# A nanobody against a putative restriction endonuclease domain

Our starting design is a 120-residue nanobody that rests its three CDR loops and part of its framework against the target, a putative restriction endonuclease domain-containing protein from a Deltaproteobacteria bacterium. Every structure and binding effect we discuss is computed, and nothing is measured.

Target: MNWEEACAAPSLLNLPYKIELNEWGTIMMSPVSLQHSYYAKEIGILLEEFLEGGFSLLEAAVETTKGTRVPDVAWFTREHWQKNKGNFAASTAPMICVEVLSPSNAWGEMEEKKALFFAAGAEEVWVCVPDGKMRFFTTNGEIKKSEIAPGFPLEIILD

Starting nanobody: QVQLVESGGGLVQAGGSLRLSCAASGSISSMFAVGWYRQAPGKQREVVATSYFGLLIHYADSVKGRFTISRDNDKNTVDLQMNNLKPEDTADYYCRAASPGQSSSDSGYWGQGTQVTVSS

Structure prediction before any mutation:
């Protein structure tokens, strides 16, 4: 299926899972815990505190070379939003794509998603690991802090 | 662990029918997505049909109205009834099962495949 079909499917509404599509258009589901939701919300708030000229979105669908993938948090510039707001998914990745991992996530799956977001045009991909520590990546590999938001916290506090 | 074994492939004339069967060694009732894929020589593997337990069934546009997927959790089988077969349906057919939380395109369980040849 395509992303518009998935968005229109009544059977997929109100599920306690994040929905994505792989390169075959097959539905993938990821469980969403309360802790996952807390980290995603906090990262979205912090992005808007440290950056200007845009806003953060939760679960912002992105078209990739291997299906429709959904970063948990993304930073959209106003220009990028204006180009994409009429679509069911962004045709190119937002500037920053953030993944919030659960303890059950395989690292190899995360490596694939990072590569897909970079190929779709992301400048940075961030990973929040289960203890709230932040890891930042560019196309050249891991960096110690964001180059886009250098003041962004290295750890998200679960309180 | 789930092992998948396909059967029912063979040679058939255009306009004919075949029924493929996928037998699972473990319970497929815990598998969210169970479906059929195919790969023609020199082409990439493509989805044919997927059954999402308790939610929906989706077919590729090229097979809609001709193919029917059915899932039997008691027998641990997933069948593909293929009607009005065309030469372009010639491929190796693969069964796949994926549980909830298998989010990668490379995750899940694959069968070894069964060959379908449709002659004109």
């Amino acid at each position: 299926m395509n992303w518009e079909e998935a968005c229109a499917a009544p059977s997929l509404l109100n599920l306690p899972y994040k929905i994505e599509l792989n390169e075959w258009g097959t539905i993938m589901m990821s469980p969403v815990s309360l802790q996952h939701s807390y980290y995603a919300k906090e990262i979205g708030i912090l992005l808007e505190e440290f950056l200007e000229g845009g806003f953060s979105l939760l679960e912002a669908a992105v078209e990739t070379t291997k299906g429709t993938r959904v970063p948990d948090v993304a930073w959209f510039t106003r220009e990028h939003w204006q180009k994409n707001k009429g679509n069911f998914a962004a045709s190119t990745a937002p500037m920053i794509c953030v993944e919030v991992l659960s303890p059950s996530n395989a690292w190899g799956e995360m490596e694939e998603k990072k590569a897909l977001f970079f190929a779709a045009g992301a400048e940075e991909v961030w990973v929040c690991v289960p203890d709230g520590k932040m890891r930042f990546f560019t196309t050249n590999g891991e960096i110690k802090k964001s180059e886009i938001a250098p003041g962004f916290p290295l750890e998200i506090i679960l309180d | 662990q789930v092992q998948l074994v396909e059967s029912g492939g063979g040679l058939v004339q255009a306009g004919g029918s075949l029924r493929l069967s996928c037998a699972a060694s473990g319970s497929i009732s815990s598998m969210f997505a169970v479906g059929w894929y195919r790969q023609a020589p020199g082409k990439q593997r493509e989805v044919v049909a997927t059954s999402y337990f308790g939610l929906l069934i989706h077919y590729a546009d090229s097979v809609k109205g001709r193919f029917t997927i059915s899932r039997d959790n008691d027998k641990n089988t997933v069948d593909l009834q293929m009607n009005n077969l065309k030469p372009e349906d010639t491929a190796d057919y693969y069964c796949r099962a994926a549980s909830p939380g298998q989010s990668s395109s490379d995750s899940g369980y694959w069968g070894q495949g069964t060959q379908v040849t449709v002659s004109s």

We number sequentially along each chain. Framework residues Tyr37, Val47 and Trp110 surround target Trp24. Binder Phe32 and Tyr52 lie along the target strand from Thr26 to Met29, while CDR3 reaches target Glu23, Glu109 and Glu112. Each variant is built on, and compared with, the best design so far: the incumbent.

## Thr50 to Asn, Tyr52 to Trp, Ser105 to Thr

In CDR2, Thr50 grazes target Thr26 and Tyr52 hydrogen-bonds to target Ile27's backbone. In CDR3, Ser105 bonds to target Glu23 and Glu112. Once these substitutions are made, the binder is predicted to grip far more loosely. No reliable placement emerges, so contacts cannot tell us why.

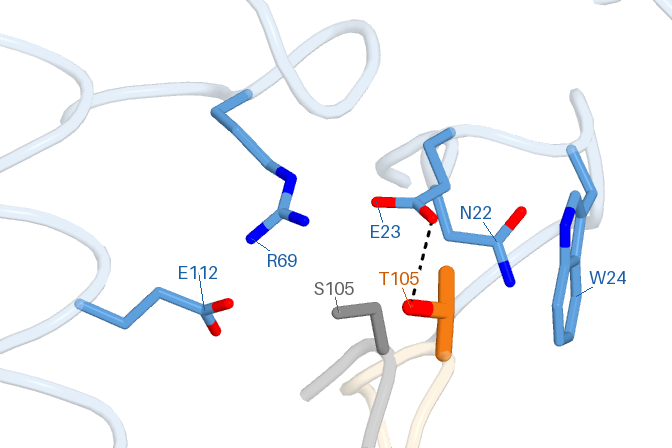
Ser105 to Thr near target Glu23 and Glu112, with the old side chain gray, the new one orange and target residues blue. In every panel, a dashed line is a polar contact in that particular model; a bond that most other predictions lack is treated as absent in the text.

## Phe32 to Leu, Ala33 to Tyr

In CDR1, Phe32 rests against target Ile27 and Met29, while Ala33 has no steady partner. With this pair engineered in, the target is expected to find the binder a far looser partner. Its position is uncertain, leaving the cause open.

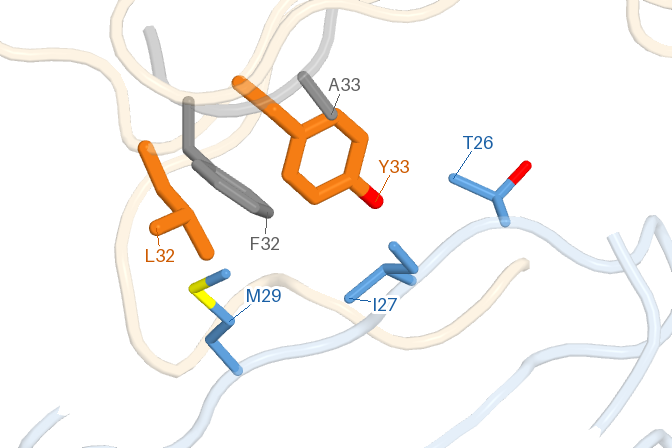
Phe32 to Leu and Ala33 to Tyr beside target Thr26, Ile27 and Met29.

## Phe32 to His, Ala33 to Glu

We start from the same two residues beside the target strand. With histidine and glutamate, predicted binding improves greatly, and this variant becomes the incumbent. His32 keeps contact with target Met29 and hydrogen-bonds to Ile27's backbone; Glu33 only brushes the strand. Binder Phe53 also gains target Met29. A polar ring may suit exposed backbone, but we cannot credit either substitution alone.

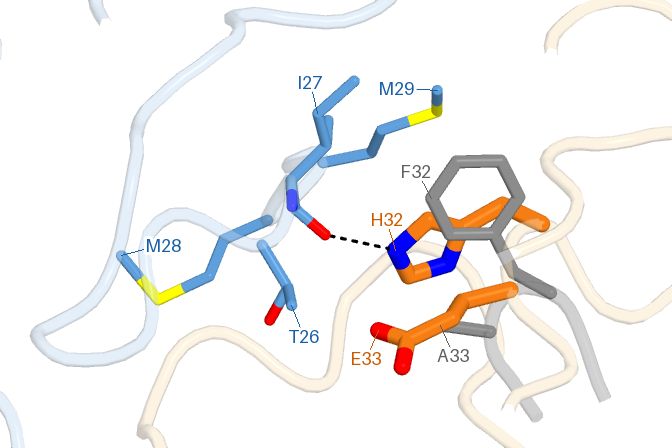
Phe32 to His and Ala33 to Glu along target Thr26 through Met29.

## Ser103 to Asp, Ser107 to Gly

In CDR3, Ser103 hydrogen-bonds to target Glu109, which Ser107 skims. The prediction flags an affinity gain, and we keep both. Asp103 lies against target Met28 and bonds to Met29's backbone, Gly107 has no steady contact, and binder Pro100 gains target Met29. The loop may be settling closer to the strand.

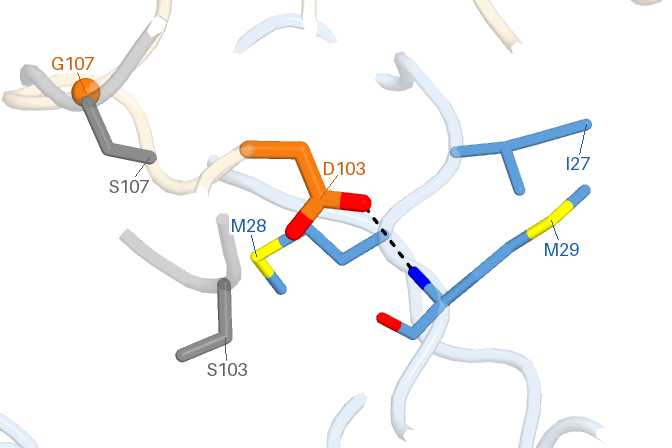
Ser103 to Asp and Ser107 to Gly with target Ile27 through Met29, the old binder overlaid on the new pose.

## Gly54 to Asp, Ile57 to Thr, Gly101 to Asp

Gly54 and Ile57 in CDR2 lack steady contacts; Gly101 in CDR3 pairs backbones with target Met29. With these substitutions, the binder is expected to bind more tightly, and all three carry forward. Asp101 keeps that pairing, touches target Pro31 and hydrogen-bonds to target Ser30, Ser104 and Asn105. Its carboxylate plausibly suits these donors, though Asp54 and Thr57, still without partners, could contribute indirectly.

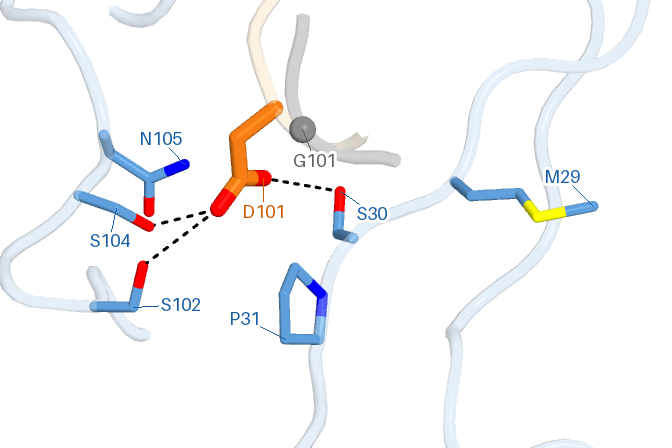
Gly101 to Asp among target Met29, Ser30, Ser104 and Asn105.

## Tyr52 to Thr, His58 to Ile, Ser105 to Arg

Tyr52 bonds to target Ile27, His58 in CDR2 touches target Met1, and Ser105 now meets target Glu23 and Trp24. Once these change, the modelled grip is far looser than the incumbent's. Arg105 gains a salt bridge to target Glu112, but Thr52 lacks tyrosine's backbone bond, and Asp101 loses bonds to target Met29, Ser30 and Ser104. Those losses probably outweigh the bridge.

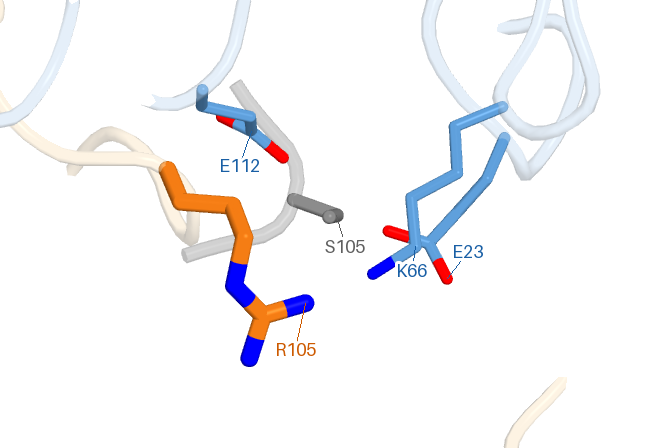
Ser105 to Arg near target Glu23 and Glu112, the old binder overlaid on the new pose.

## Leu55 to Phe, Leu56 to Ala, Asp101 to Leu

These CDR2 leucines meet target Ser11, Leu12 and Leu15, while Asp101 holds its polar network. The target is predicted to find this variant a far looser partner. Phe55 stays in contact, Ala56 scarcely reaches, and Leu101 retains only target Pro31. Leucine's side chain cannot hydrogen-bond, which likely contributes.

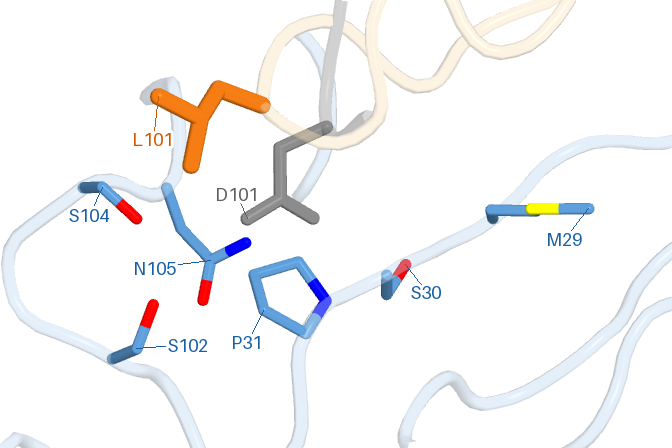
Asp101 to Leu among target Ser30, Pro31, Ser104 and Asn105.

## Leu55 to Tyr, Pro100 to Ser

Leu55 meets target Ser11 and Leu15; Pro100 nestles against target Tyr17, Met29 and Pro31. With this pair, computed binding weakens sharply. Tyr55 preserves leucine's contacts, but Ser100 makes only glancing ones, and neighbouring Asp101 loses bonds. Proline's rigid ring may both cover the hydrophobic patch and position the loop.

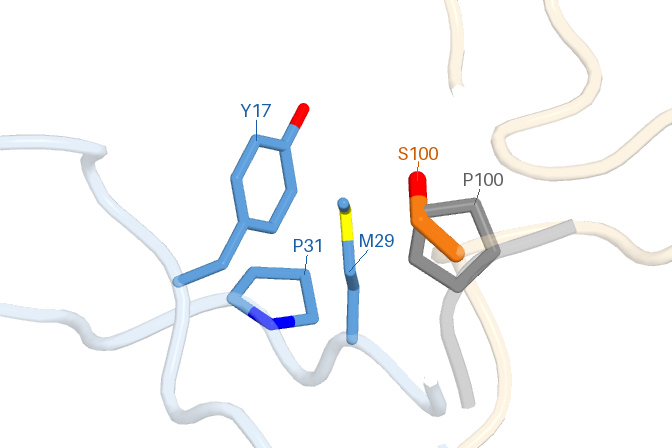
Pro100 to Ser beside target Tyr17, Met29 and Pro31.

## Phe53 to Ile, Asp101 to Ser, Asp106 to Pro

Phe53 in CDR2 covers target Tyr17 and Met29, Asp101 has its network, and Asp106 sits near the like-charged target Glu112. The prediction flags a large affinity loss. Ile53 and Pro106 lack steady contacts, and Ser101 keeps only the backbone pairing. Removing a repulsion apparently cannot compensate.

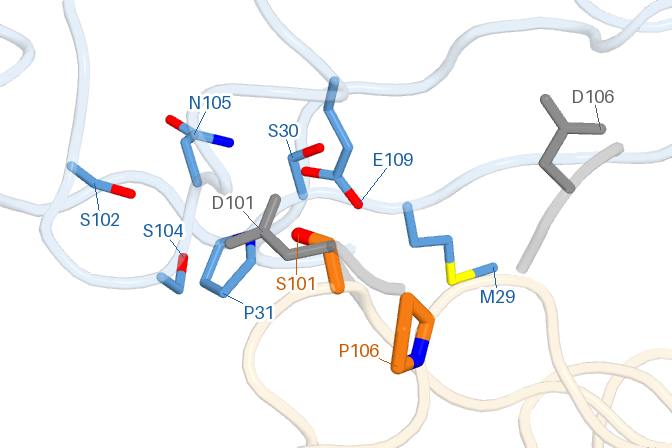
Asp101 to Ser and Asp106 to Pro with target Ser30, Asn105 and Glu109.

## Phe53 to Leu, Leu55 to Ile, Leu56 to Phe

Together, these CDR2 residues touch target Ser11, Leu12, Leu15, Tyr17 and Met29. With the substitutions, the binder is expected to bind less tightly. Phe56 contacts a broader patch, including target Met1 and Ile27, but Leu53 trades target Tyr17 for Leu15. More contact need not help, and the missing ring at 53 may matter.

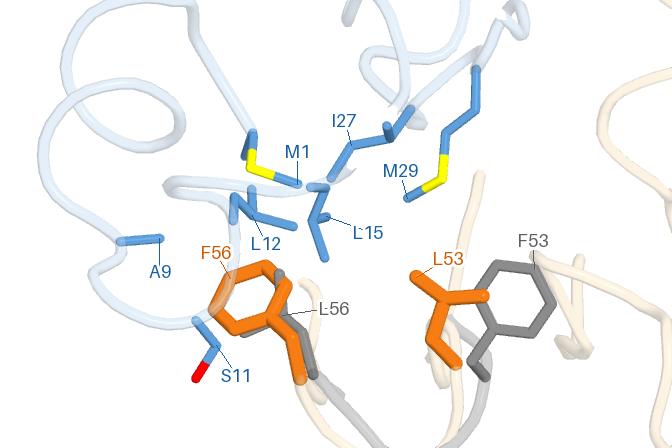
Leu56 to Phe and Phe53 to Leu among target Met1, Leu12, Leu15 and Met29.

## Thr50 to Ile, Pro100 to Met

Thr50 grazes target Thr26, and Pro100 meets target Tyr17, Met29 and Pro31. Once both are replaced, the predicted grip is far looser. Ile50 leans on Thr26 and Met100 keeps proline's partners, yet Asp101 loses its backbone pairing. This suggests loop shape matters alongside hydrophobicity.

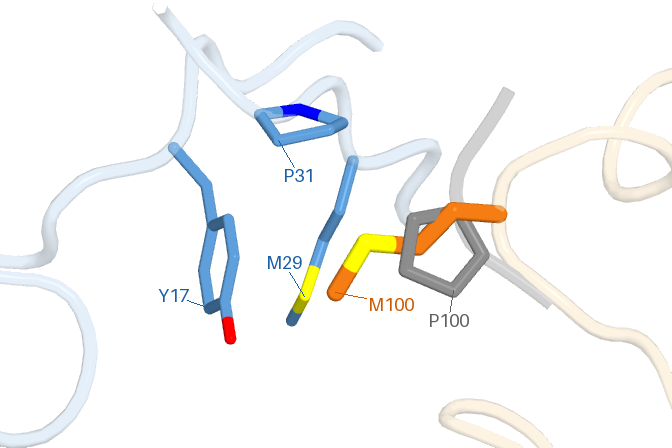
Pro100 to Met beside target Tyr17, Met29 and Pro31.

## Tyr52 to Glu, Asp103 to Glu

Both original residues hydrogen-bond to the target backbone, at Ile27 and Met29 respectively. With glutamates engineered in, the target is expected to find a far looser partner. No dependable pose emerges, though charge beside hydrophobic Ile27 could be costly.

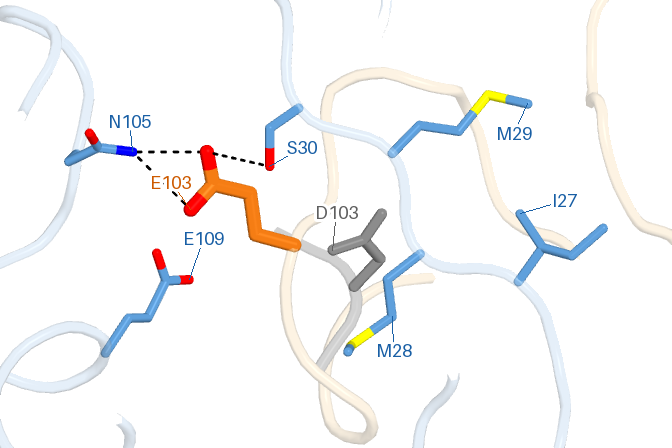
Asp103 to Glu near target Met28, Met29 and Glu109.

## His32 to Phe, Gln102 to Glu

His32 now touches only target Met29, and Gln102 in CDR3 skims target Glu109. With this pair, predicted binding weakens greatly. Phe32 regains its original contacts and Glu102 has no steady partner, while binder Phe53 and Pro100 lose target Met29. Either the ring or the added charge might disturb that cluster.

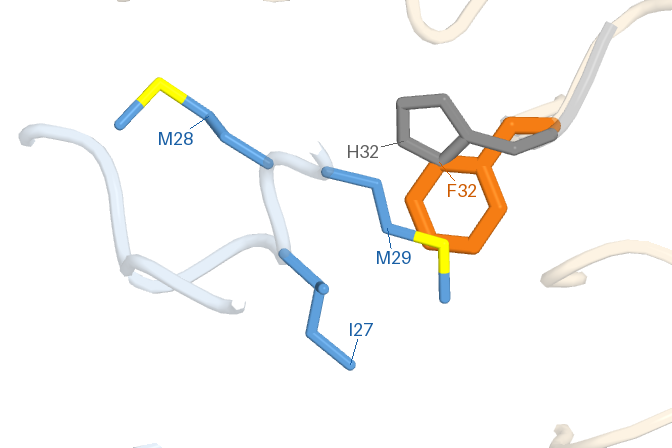
His32 to Phe beside target Ile27 through Met29.

## His32 to Gln, Asp103 to Phe

His32 touches target Met29; Asp103 bonds to its backbone. The calculation flags a large affinity loss. Gln32 now bonds to that backbone, but Phe103 instead meets target Asn105 and Glu109. CDR3 may have lost an anchor on the strand.

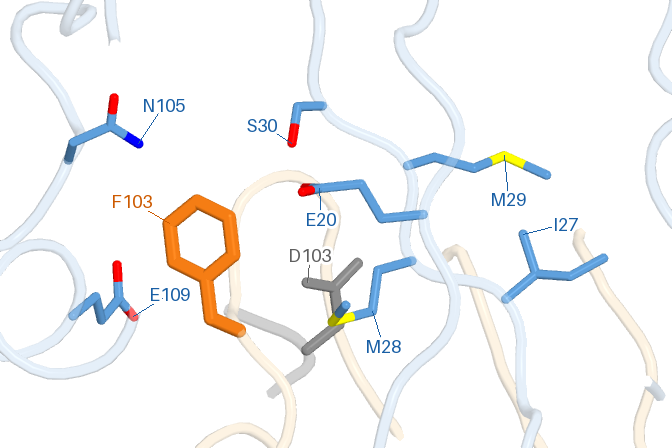
Asp103 to Phe among target Met28, Met29, Asn105 and Glu109.

## His32 to Asp, Phe53 to Met

Both original rings touch target Met29, and Phe53 also meets target Tyr17. With these replacements, the binder is expected to bind far less tightly. Its placement is unresolved, so we can only suspect lost ring packing.

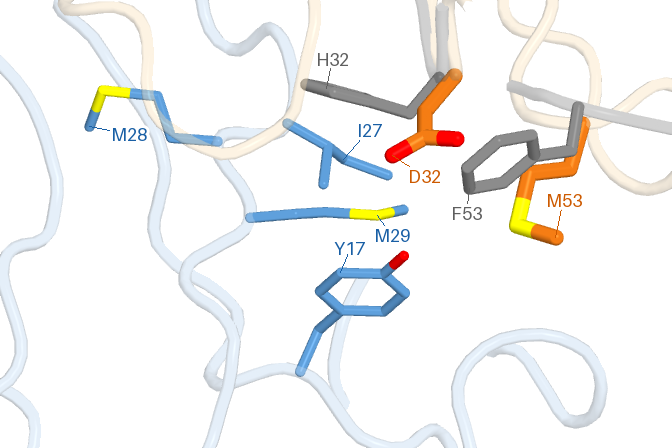
Phe53 to Met and His32 to Asp near target Tyr17 and Met29, the variant overlaid on the earlier pose.

## Leu55 to Asp, Ser99 to Pro, Asp103 to Ser

Leu55 meets target Ser11 and Leu15, Ser99 in CDR3 lacks steady contacts, and Asp103 holds target Met28 and Met29. Once they change, the modelled grip loosens. Asp55 bonds to Ser11 but leaves Leu15, while Ser103 preserves aspartate's contacts. Pro99 has no partner but may bend the loop, since Pro100 and Asp101 both lose contacts.

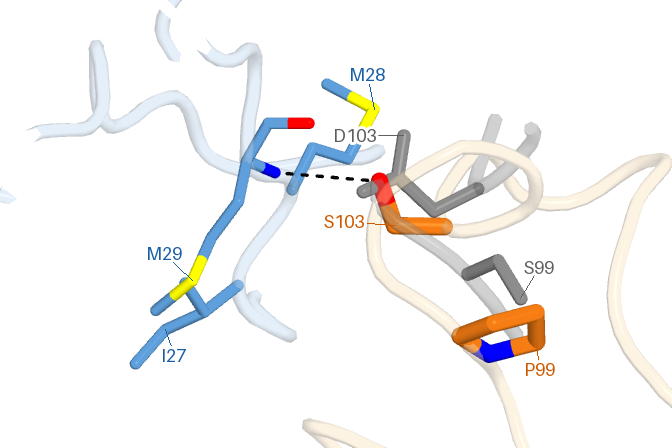
Asp103 to Ser and Ser99 to Pro with target Ile27 through Met29.

## Glu33 to Ala, His58 to Tyr, Asp101 to Thr

Glu33 brushes the target strand, His58 touches target Met1, and Asp101 holds its network. The target is predicted to find this variant a far looser partner. Ala33 and Tyr58 change little locally. Thr101 bonds to target Met29 and Ser30 but misses target Ser104 and Asn105, and binder Asp103 leaves the strand. A hydroxyl probably cannot replace this carboxylate.

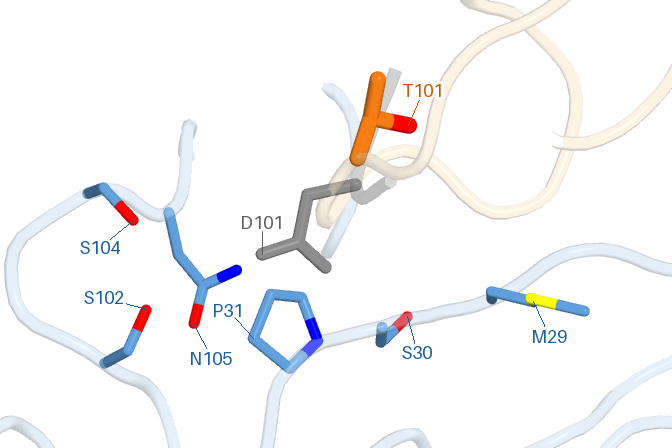
Asp101 to Thr among target Met29, Ser30, Ser104 and Asn105.

## What this target wants

The best design carries Phe32 to His, Ala33 to Glu, Gly54 to Asp, Ile57 to Thr, Gly101 to Asp, Ser103 to Asp and Ser107 to Gly. It has a confidently modelled interface and is predicted to bind far better than our start.

Final nanobody: QVQLVESGGGLVQAGGSLRLSCAASGSISSMHEVGWYRQAPGKQREVVATSYFDLLTHYADSVKGRFTISRDNDKNTVDLQMNNLKPEDTADYYCRAASPDQDSSDGGYWGQGTQVTVSS

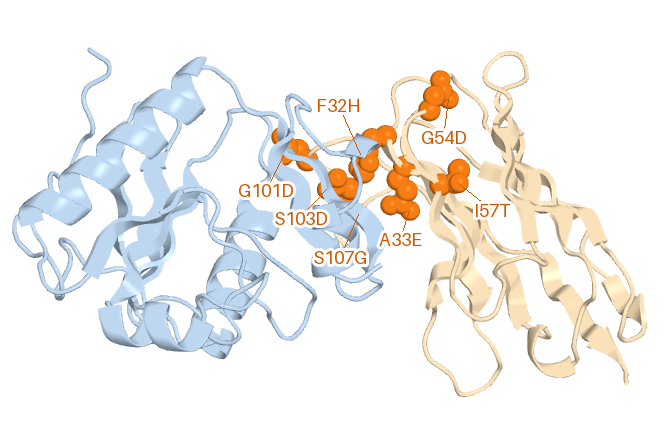
The final complex, target pale blue and binder pale orange, with side chains that differ from the start as orange spheres.

Because substitutions come in groups, our lessons about single positions are inferences. The predictions favor a binder that engages the target strand around Met29: a polar ring at His32, aromatics at Tyr52 and Phe53, and rigid Pro100. They favor short carboxylates in CDR3, with Asp101 reaching target Ser30, Ser104 and Asn105, and Asp103 holding the strand's backbone. Hydrophobic Leu55 and Leu56 cover target Leu15 and Leu12, while framework Tyr37, Val47 and Trp110, never varied here, cradle target Trp24.

The predictions disfavor variants that replace those rings, exchange Asp101 for a neutral residue, enlarge position 103, or gain peripheral contacts at the expense of CDR3's hold on the strand.